Interviewer: Let's start with the two sequences. The target is the Tox-MPTase4 domain-containing protein, from bacteria: MAAKGTTDFIEGRLGGVLYDTTKLGRLEGYLGRRGVTLQVGDEFLPLGKAGGFDAVNGRLALKSNPTEYEVWHELNHYIQYRKLGPEAYSAQGRIAKEQYVFDALENSPKRWGALTPEQRTHAVDYIYAVGGIR
The starting binder is an antibody Fv, heavy chain then light: VH: EVQLVQSGAEVKKPGSSVKVSCKASGYSLDDDAINWVRQAPGQGLEWMGEILPEYDKAFYAQKFQGRVTITADKSTSTAYMELSSLRSEDTAVYYCARPRNSKNRPGAFTYWGQGTTVTVSS VL: DIQMTQSPSSLSASVGDRVTITCRISENVGKYLAWYQQKPGKAPKLLIYAADSLEDGVPSRFSGSGSGTDFTLTISSLQPEDFATYYCQHDFGVSYTFGQGTKLEIK

Co-folded model of the target and the binder:
């Protein structure tokens, strides 16, 4: 059972660097101008979920105190949405959407290198679990 | 004292390319978007595209897909717009523009470069 | 395809006149609309953001109103420096669109 309101992290989940709060505010403005509401808080997510991008309703949700890894994951869903447009994005299955996000992170030496070993393991385990490839 | 300073005027032949620079001063070029807008003589303003600050990813107006490339170099606080396969109708003033760097503020363009005149002629 | 139509396309007025310029948009953009002033040879200057918020340093004779699809820029008493072209712009969705402009000329 996932806990509610556990938010007093000194360090991020999986040892990851927390996303800078000033950058988070800028991202909120950027997304809002494109019709995407940034929602930061555990109350915006189903139990057990770390984040989500809802293209249909224009929402990008993150848990409280998000790590850079968590933000980059959801932002890459948004990036793919922007590149494909609503129809092509929605026509994809889950594997194609998650494969794009994994490839975008792994193909960025700067961002991939900034992840902790635990976060990189999580990313690899996740893409295989959804049926993708490395 | 935020300023966006663009490169100088260009005269180009049809079929060639132009690359216009936009250097930010007073703020570093950070995660905020840089936008490119053009204006043909006697015409209105036309948005060309923007660069997504976090990932150095650009998004383009459909009209310019395949011909425009927008990039940024954070180390020099400079954004670039390159337009290829130039035609006479690409003759215009090209502006860079960005919103005020403030969370929760809608992203109207507070800061504009001085404009770069690009003339495409034989 | 978001269509933006400014009305009127041009307008002649005298110093001291009250002027109203409208912007109609084919889709609901909430309050994601801005107004710009542009003088010949100059970059546009932001006047109003978020439909009705006055940009810092812009005289209070400028005001904006509206939401959704219908928006208005009002200049309560024209000054000589207000003769310019005015543009609305939405900044909602995956692209930005400008209206075609309204040229405000001295009568």
């Amino acid at each position: 059972m996932a806990a509610k309101g556990t938010t007093d992290f000194i360090e991020g989940r999986l040892g990851g660097v927390l996303y800078d709060t000033t950058k988070l505010g800028r991202l909120e403005g950027y997304l809002g101008r494109r019709g995407v509401t940034l929602q930061v808080g555990d109350e915006f997510l189903p139990l057990g979920k770390a984040g989500g991008f809802d293209a249909v309703n224009g929402r990008l949700a993150l848990k409280s105190n998000p790590t850079e890894y968590e933000v980059w994951h959801e932002l890459n869903h948004y990036i793919q949405y922007r590149k494909l447009g609503p129809e092509a994005y929605s026509a994809q299955g889950r594997i194609a959407k998650e494969q794009y996000v994994f490839d975008a992170l792994e193909n960025s030496p700067k961002r991939w290198g900034a992840l902790t070993p635990e976060q990189r393991t999580h990313a690899v385990d996740y893409i295989y679990a959804v049926g993708g490839i490395r | 004292e935020v300023q966006l300073v663009q490169s100088g005027a260009e005269v180009k032949k049809p079929g060639s390319s132009v690359k216009v620079s936009c250097k930010a001063s007073g703020y570093s070029l950070d995660d905020d978007a840089i936008n490119w807008v053009r204006q043909a003589p006697g015409q209105g303003l036309e948005w060309m595209g923007e660069i997504l600050p976090e990932y150095d990813k650009a998004f383009y107006a459909q009209k310019f897909q395949g011909r425009v490339t927008i990039t940024a170099d954070k180390s020099t606080s400079t954004a670039y717009m390159e337009l290829s396969s130039l035609r006479s109708e690409d003759t215009a003033v090209y502006y860079c523009a960005r919103p005020r760097n403030s969370k929760n503020r809608p992203g109207a363009f507070t800061y504009w470069g001085q404009g770069t005149t690009v003339t495409v002629s034989s | 395809d978001i269509q933006m139509t400014q009305s009127p396309s041009s307008l002649s007025a005298s110093v001291g006149d009250r002027v109203t310029i409208t912007c109609r948009i084919s889709e609901n953009v909430g309050k994601y609309l801005a107004w710009y002033q542009q003088k010949p040879g100059k970059a546009p200057k932001l006047l109003i953001y978020a439909a009705d918020s006055l940009e810092d340093g812009v005289p209070s004779r400028f005001s904006g109103s509206g939401s959704g699809t219908d928006f208005t820029l009002t200049i309560s008493s024209l000054q000589p420096e207000d003769f310019a072209t005015y543009y609305c712009q939405h900044d909602f969705g995956v692209s930005y669109t400008f209206g075609q402009g309204t040229k405000l000329e001295i009568k």
Where do they meet?

Designer: In the model, on a mostly helical face of the target that is crowded with arginines. Tyr30, Arg33, Arg34 and Arg82 lie towards its middle, and Trp72, Leu75 and Ile79 form a greasier patch. I prefix binder residues H: or L: and number each chain sequentially; residues without a prefix are the target's. Structures and binding changes here are all computed, and no measurement confirms them.

Interviewer: The first round pairs H:p.Leu52Val, in CDR-H2, with L:p.Tyr96Phe, in CDR-L3. H:Leu52 rests on Tyr30; L:Tyr96 hydrogen-bonds to Arg34 and lies against it. Does the pair leave binding intact?

Designer: Yes, essentially untouched, by prediction, so the starting design remains the parent. H:Val52 still meets Tyr30 and L:Phe96 still lies against Arg34, without the hydrogen bond. L:Tyr32 also loses its contacts with Gly32 and Arg33. Perhaps the surviving apolar and aromatic contacts suffice, though the pair can't be separated.

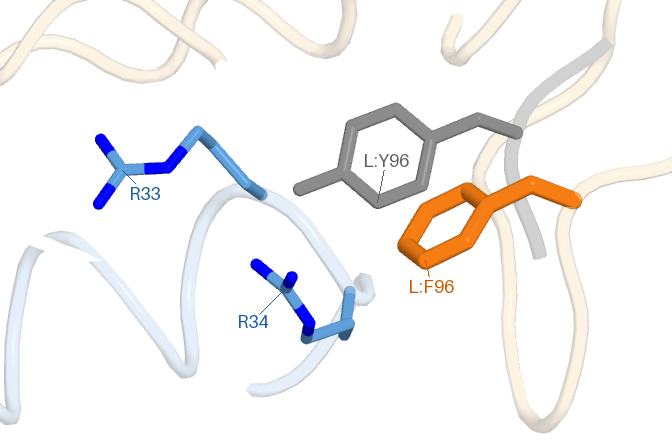
L:p.Tyr96Phe beside the target's Arg33 and Arg34, with the old side chain in gray, the new one in orange and the target in blue. These views use one predicted model apiece and draw its polar contacts as dashes; the discussion ignores those that don't recur across predictions.

Interviewer: Next is L:p.Val94Thr, in CDR-L3, where the valine touches Arg82. Could I trouble you to assess whether it makes a better or a worse binder?

Designer: Neither; it is predicted to stay comparable, and the parent stands. L:Thr94 keeps the contact with Arg82. The two side chains are similar in size, which probably explains the small effect.

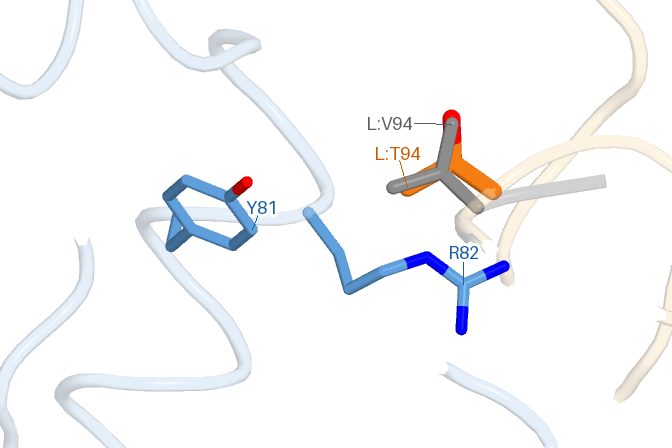
L:p.Val94Thr, with the target's Tyr81 and Arg82.

Interviewer: The same valine now becomes leucine, L:p.Val94Leu. Would you tell me whether that is a gain or a loss for binding, in your view?

Designer: Seemingly neither; the prediction is a wash, and the parent keeps its valine. L:Leu94 reaches Tyr81 and Pro86, and its backbone hydrogen-bonds to Arg82. The extra apolar reach doesn't appear to buy anything, and the contacts don't say why.

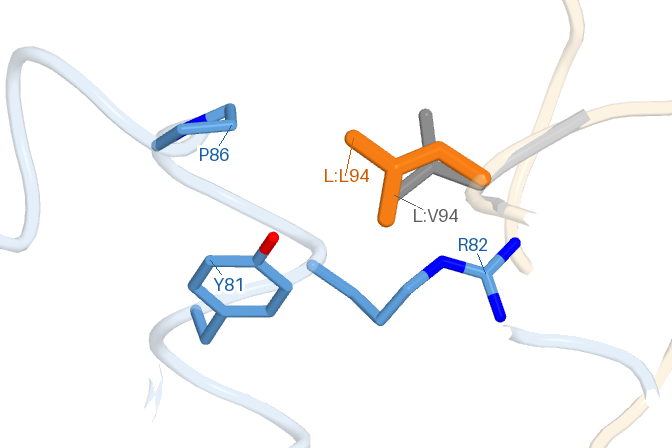
L:p.Val94Leu, with the target's Tyr81, Arg82 and Pro86.

Interviewer: Over to CDR-H3 and H:p.Asn101Ser. The asparagine sits against Arg26. How does the variant stack up against the parent on binding?

Designer: Roughly level, in the predictions, so the parent is unchanged. H:Ser101 has no steady contact with the target, and L:Tyr32 loses its touch on Gly32. The asparagine's contact with Arg26 is probably worth little here.

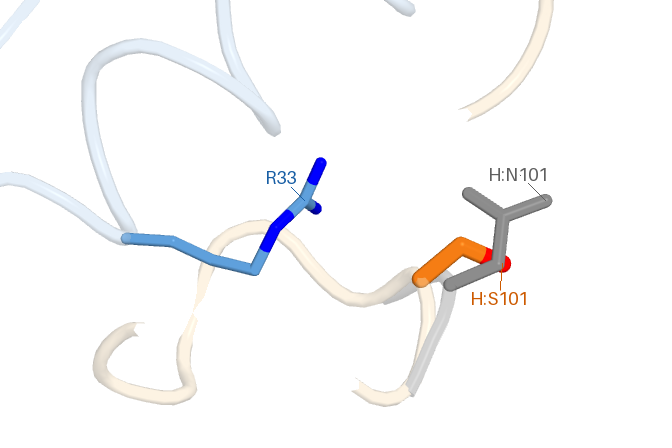
H:p.Asn101Ser near the target's Arg33, with the old binder laid onto the new pose.

Interviewer: H:p.Asp32Glu, in CDR-H1, lengthens an acidic side chain that has no steady contact. Is it predicted to bind less well than the parent?

Designer: No, comparable binding is predicted, and the parent stays put. H:Glu32 forms salt bridges with Arg33 and Arg34, but L:Tyr32 loses its contacts with Gly32, and L:Tyr96 no longer lies against Arg34. The new charge pairing may simply be offset by those losses.

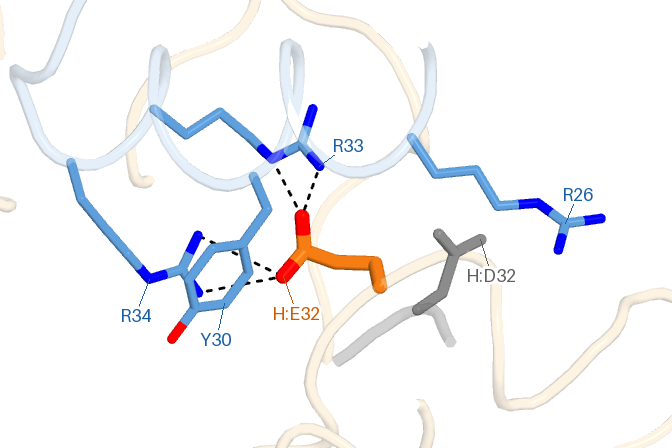
H:p.Asp32Glu, with the target's Arg26, Tyr30, Arg33 and Arg34.

Interviewer: H:p.Tyr55Asn is in CDR-H2. The tyrosine covers Trp72, Leu75, Asn76, Ile79 and Arg111, and hydrogen-bonds to Asn76. Does the change leave binding intact?

Designer: No, it is predicted to impair binding, so H:Tyr55 stays in the parent. H:Asn55 still touches Leu75, Ile79 and Arg111, and its backbone hydrogen-bonds to Arg111, but it loses Trp72 and Asn76. New contacts elsewhere, including a salt bridge from H:Asp56 to Arg111, don't make up for it. The likely reason is that asparagine is too small, and not aromatic, for this greasy patch.

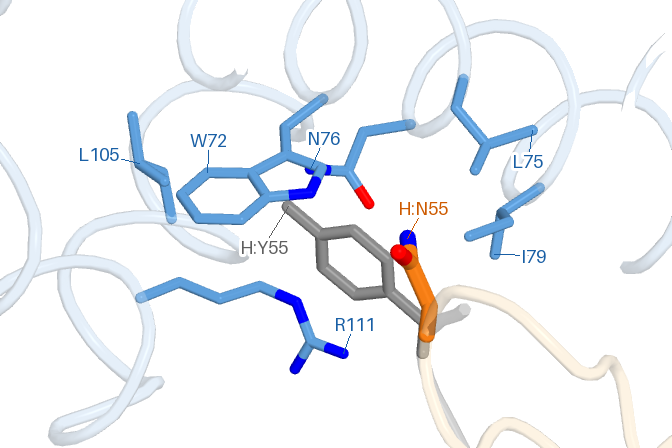
H:p.Tyr55Asn, with the target's Trp72, Leu75, Asn76, Ile79, Leu105 and Arg111.

Interviewer: This round joins H:p.Asn35Asp, in CDR-H1, to H:p.Glu50Tyr, in CDR-H2. H:Asn35 has no steady contact; H:Glu50 hydrogen-bonds to Tyr30 and forms salt bridges with Arg34 and Arg82. Is the result a better or a worse binder?

Designer: A far worse binder, by prediction, and neither change is kept. The model gives no trustworthy placement for the variant, so there are no new contacts to read. Losing the negative charge opposite two arginines is a plausible cause, but this pair can't assign the blame.

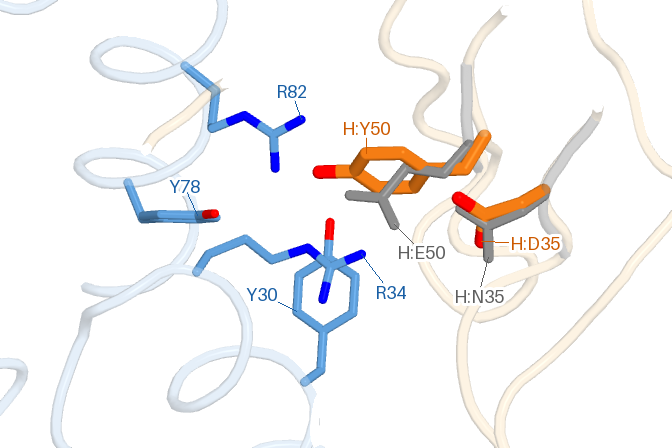
H:p.Asn35Asp and H:p.Glu50Tyr laid onto the earlier design's pose, with the target's Tyr30, Arg34, Tyr78 and Arg82.

Interviewer: Then take H:p.Glu50Ile alone, replacing the same glutamate and its contacts with Tyr30, Arg34 and Arg82. A gain or a loss for binding?

Designer: Seemingly a loss, and a large one in the predictions; the parent keeps H:Glu50. Again the model can't settle on a reliable pose. Isoleucine has no charge to offer Arg34 and Arg82, which probably matters most.

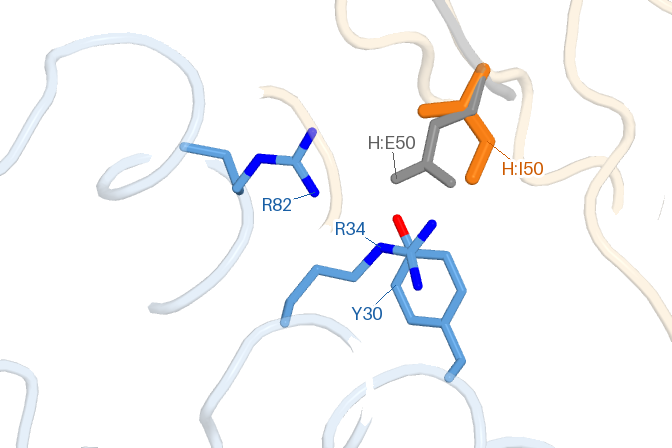
H:p.Glu50Ile laid onto the earlier design's pose, with the target's Tyr30, Arg34 and Arg82.

Interviewer: H:p.Asp32Glu returns, now with L:p.Asp91Ser in CDR-L3. H:Asp32 has no steady contact, and L:Asp91 only grazes Arg33 and Arg34. How does the double variant stack up against the parent?

Designer: Ahead of it, by prediction, so both changes enter the parent. H:Glu32 now forms a salt bridge with Arg26, and the backbones of L:Ser91 and L:Gly93 hydrogen-bond to Arg33. In exchange, L:Tyr96 loses its contacts with Arg34. H:p.Asp32Glu alone is level, so the gain appears only with L:p.Asp91Ser, which is never seen by itself here. The better backbone contacts with Arg33 may contribute.

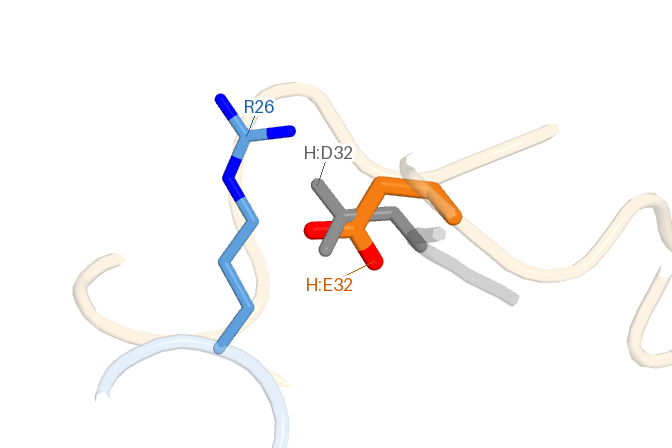
H:p.Asp32Glu in the double variant, with the target's Arg26.

Interviewer: H:p.Ala33Arg puts a long, positive side chain in CDR-H1, where the alanine lightly meets Tyr30. Is it predicted to bind less well than the parent?

Designer: Yes, the predicted binding is much weaker, and the alanine stays. No dependable pose emerges. A bulky positive group placed near Arg33, Arg34 and Arg82 is likely to be both crowded and repelled.

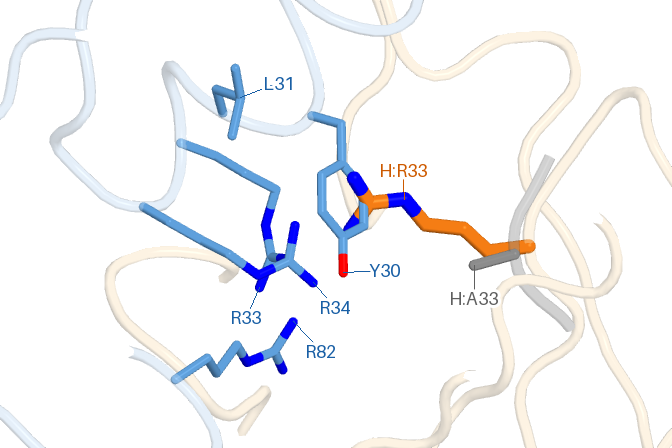
H:p.Ala33Arg laid onto the earlier design's pose, with the target's Tyr30, Leu31, Arg33, Arg34 and Arg82.

Interviewer: H:p.Lys57Val is in CDR-H2, where the lysine lies along Ile79. Does it leave binding intact?

Designer: Yes, and it is predicted to improve it, so H:Val57 joins the parent. The valine touches the same Ile79. An apolar side chain probably suits that neighbour better than a charged one.

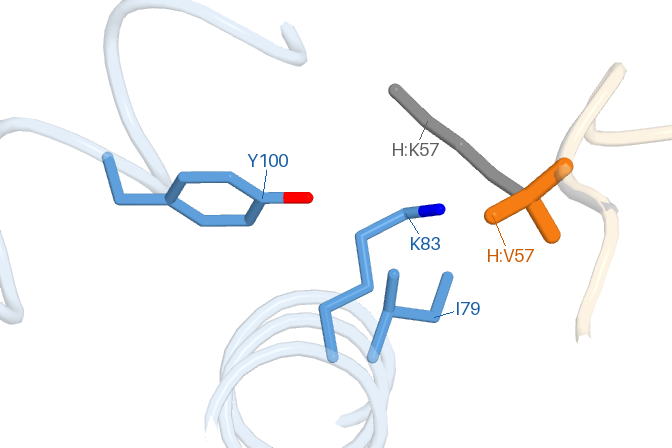
H:p.Lys57Val, with the target's Ile79, Lys83 and Tyr100.

Interviewer: Back to H:Ala33 and its light contact with Tyr30, this time as H:p.Ala33Pro. A better or a worse binder?

Designer: Neither; it is predicted to stay comparable, and the parent keeps alanine. H:Pro33 sits more firmly against Tyr30, apparently without benefit. Proline is still compact and uncharged, which may be why it is tolerated.

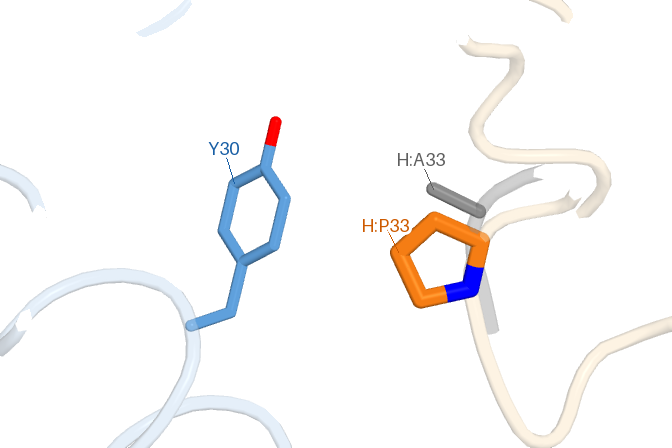
H:p.Ala33Pro, with the target's Tyr30.

Interviewer: L:p.Tyr32Phe, in CDR-L1, removes a hydroxyl from a ring that lies against Arg33. A gain or a loss?

Designer: Seemingly a gain, by prediction, and L:Phe32 enters the parent. The ring now meets Arg33, Arg34 and Gly35. The whole pose shifts: H:Tyr55 reaches Leu27, and H:Ser102 and H:Gly107 make backbone hydrogen bonds with Arg33, while H:Glu32 loses its salt bridge to Arg26. The less polar ring may sit more easily here, but the shift makes any single cause uncertain.

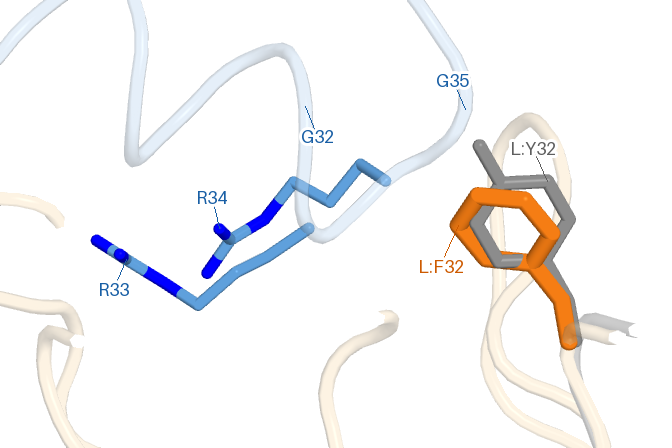
L:p.Tyr32Phe, with the target's Gly32, Arg33, Arg34 and Gly35 and the old binder laid onto the new pose.

Interviewer: Two CDR-H3 changes come together, H:p.Asn101Leu and H:p.Lys103Leu. The asparagine's backbone hydrogen-bonds to Arg33, and the lysine rests on Gly25 and Gly29. How does the pair stack up against the parent?

Designer: Behind it, in the predictions, so neither is adopted. H:Leu101 only grazes Arg33, H:Leu103 keeps Gly29 but not Gly25, and L:Gly93 loses a backbone hydrogen bond with Arg34. Poorer backbone contact with the arginines may be part of it, but the pair doesn't show which change costs more.

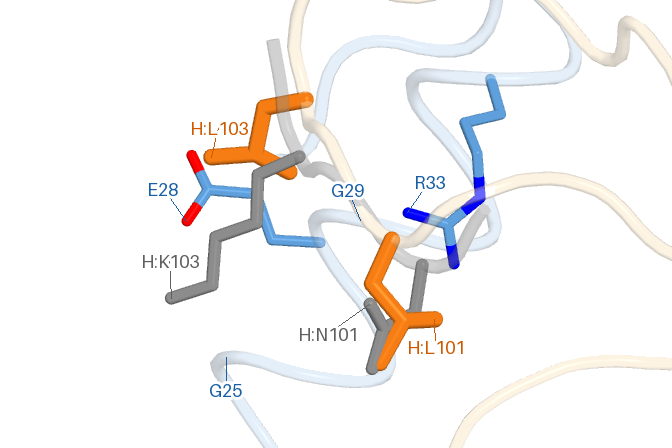
H:p.Asn101Leu and H:p.Lys103Leu, with the target's Gly25, Glu28, Gly29 and Arg33.

Interviewer: Now H:p.Lys103Leu alone, from the same lysine on Gly25 and Gly29. Is it predicted to bind less well than the parent?

Designer: Yes, the predicted binding is much weaker, and the lysine stays. H:Leu103 touches only Gly25, and the pose shifts, undoing H:Tyr55's contact with Leu27 and the backbone hydrogen bonds from H:Ser102 and H:Gly107 to Arg33. Losing the lysine's length and charge probably matters, though the contacts don't explain so large a drop.

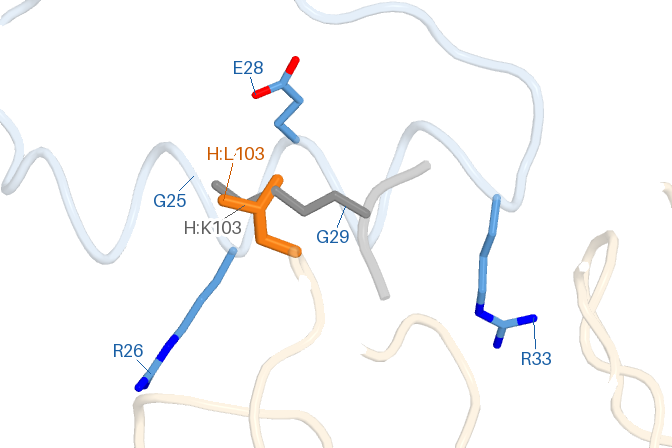
H:p.Lys103Leu, with the target's Gly25, Arg26, Glu28, Gly29 and Arg33.

Interviewer: And H:p.Ala58Ser, in CDR-H2, where the alanine is only marginally near Lys83. Does it leave binding intact?

Designer: Yes, essentially untouched, by prediction, and the parent is unchanged. H:Ser58 is just as marginal to Lys83, so a small change at the edge has little to act on.

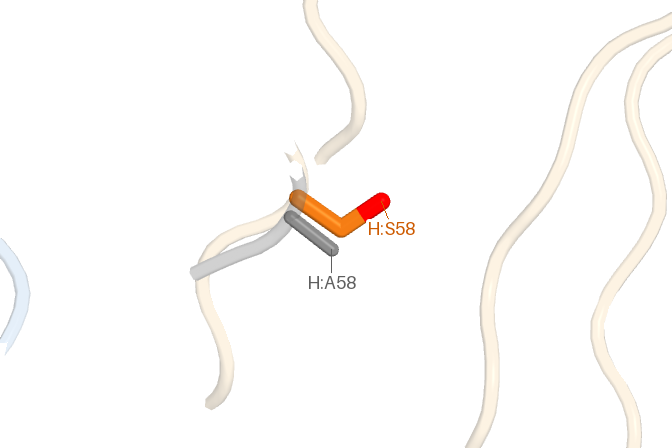
H:p.Ala58Ser, with no target residue close enough to be drawn.

Interviewer: Which design stands as the overall best?

Designer: The parent carrying H:p.Asp32Glu, L:p.Asp91Ser, H:p.Lys57Val and L:p.Tyr32Phe. It is predicted to bind far better than the starting design: VH: EVQLVQSGAEVKKPGSSVKVSCKASGYSLDDEAINWVRQAPGQGLEWMGEILPEYDVAFYAQKFQGRVTITADKSTSTAYMELSSLRSEDTAVYYCARPRNSKNRPGAFTYWGQGTTVTVSS VL: DIQMTQSPSSLSASVGDRVTITCRISENVGKFLAWYQQKPGKAPKLLIYAADSLEDGVPSRFSGSGSGTDFTLTISSLQPEDFATYYCQHSFGVSYTFGQGTKLEIK

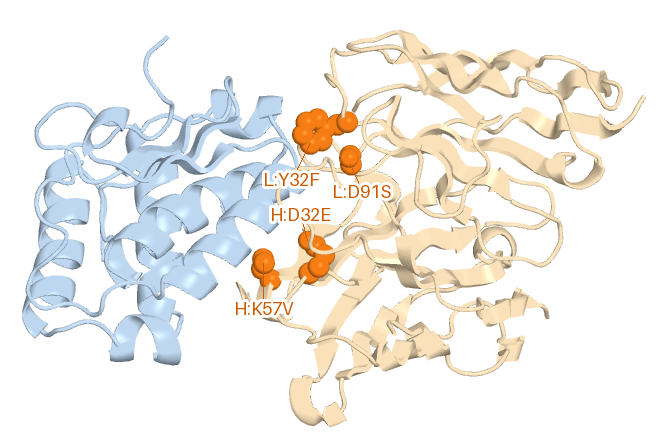
The whole final complex, with the target in pale blue, the binder in pale orange and the side chains that differ from the start as orange spheres.

Interviewer: So what does this target want from a binder?

Designer: The predictions favor negative charge facing the arginines, above all a glutamate at H:50, which pairs with Arg34 and Arg82; both uncharged replacements fare far worse, one of them alongside a second change. Glutamate at H:32 is favored only together with serine at L:91. H:55 wants a large aromatic for the patch around Trp72 and Leu75, H:57 a compact apolar residue against Ile79, and L:32 a phenylalanine beside Arg33, Arg34 and Gly35. H:103 should stay lysine, since leucine is predicted to impair binding both alone and in a pair.

Other positions are more forgiving. H:33 accepts alanine or proline, so small and uncharged is the safe choice, and L:94 accepts valine, threonine or leucine. What to avoid is a bulky positive group at H:33, the loss of the acid at H:50, and a small polar residue at H:55.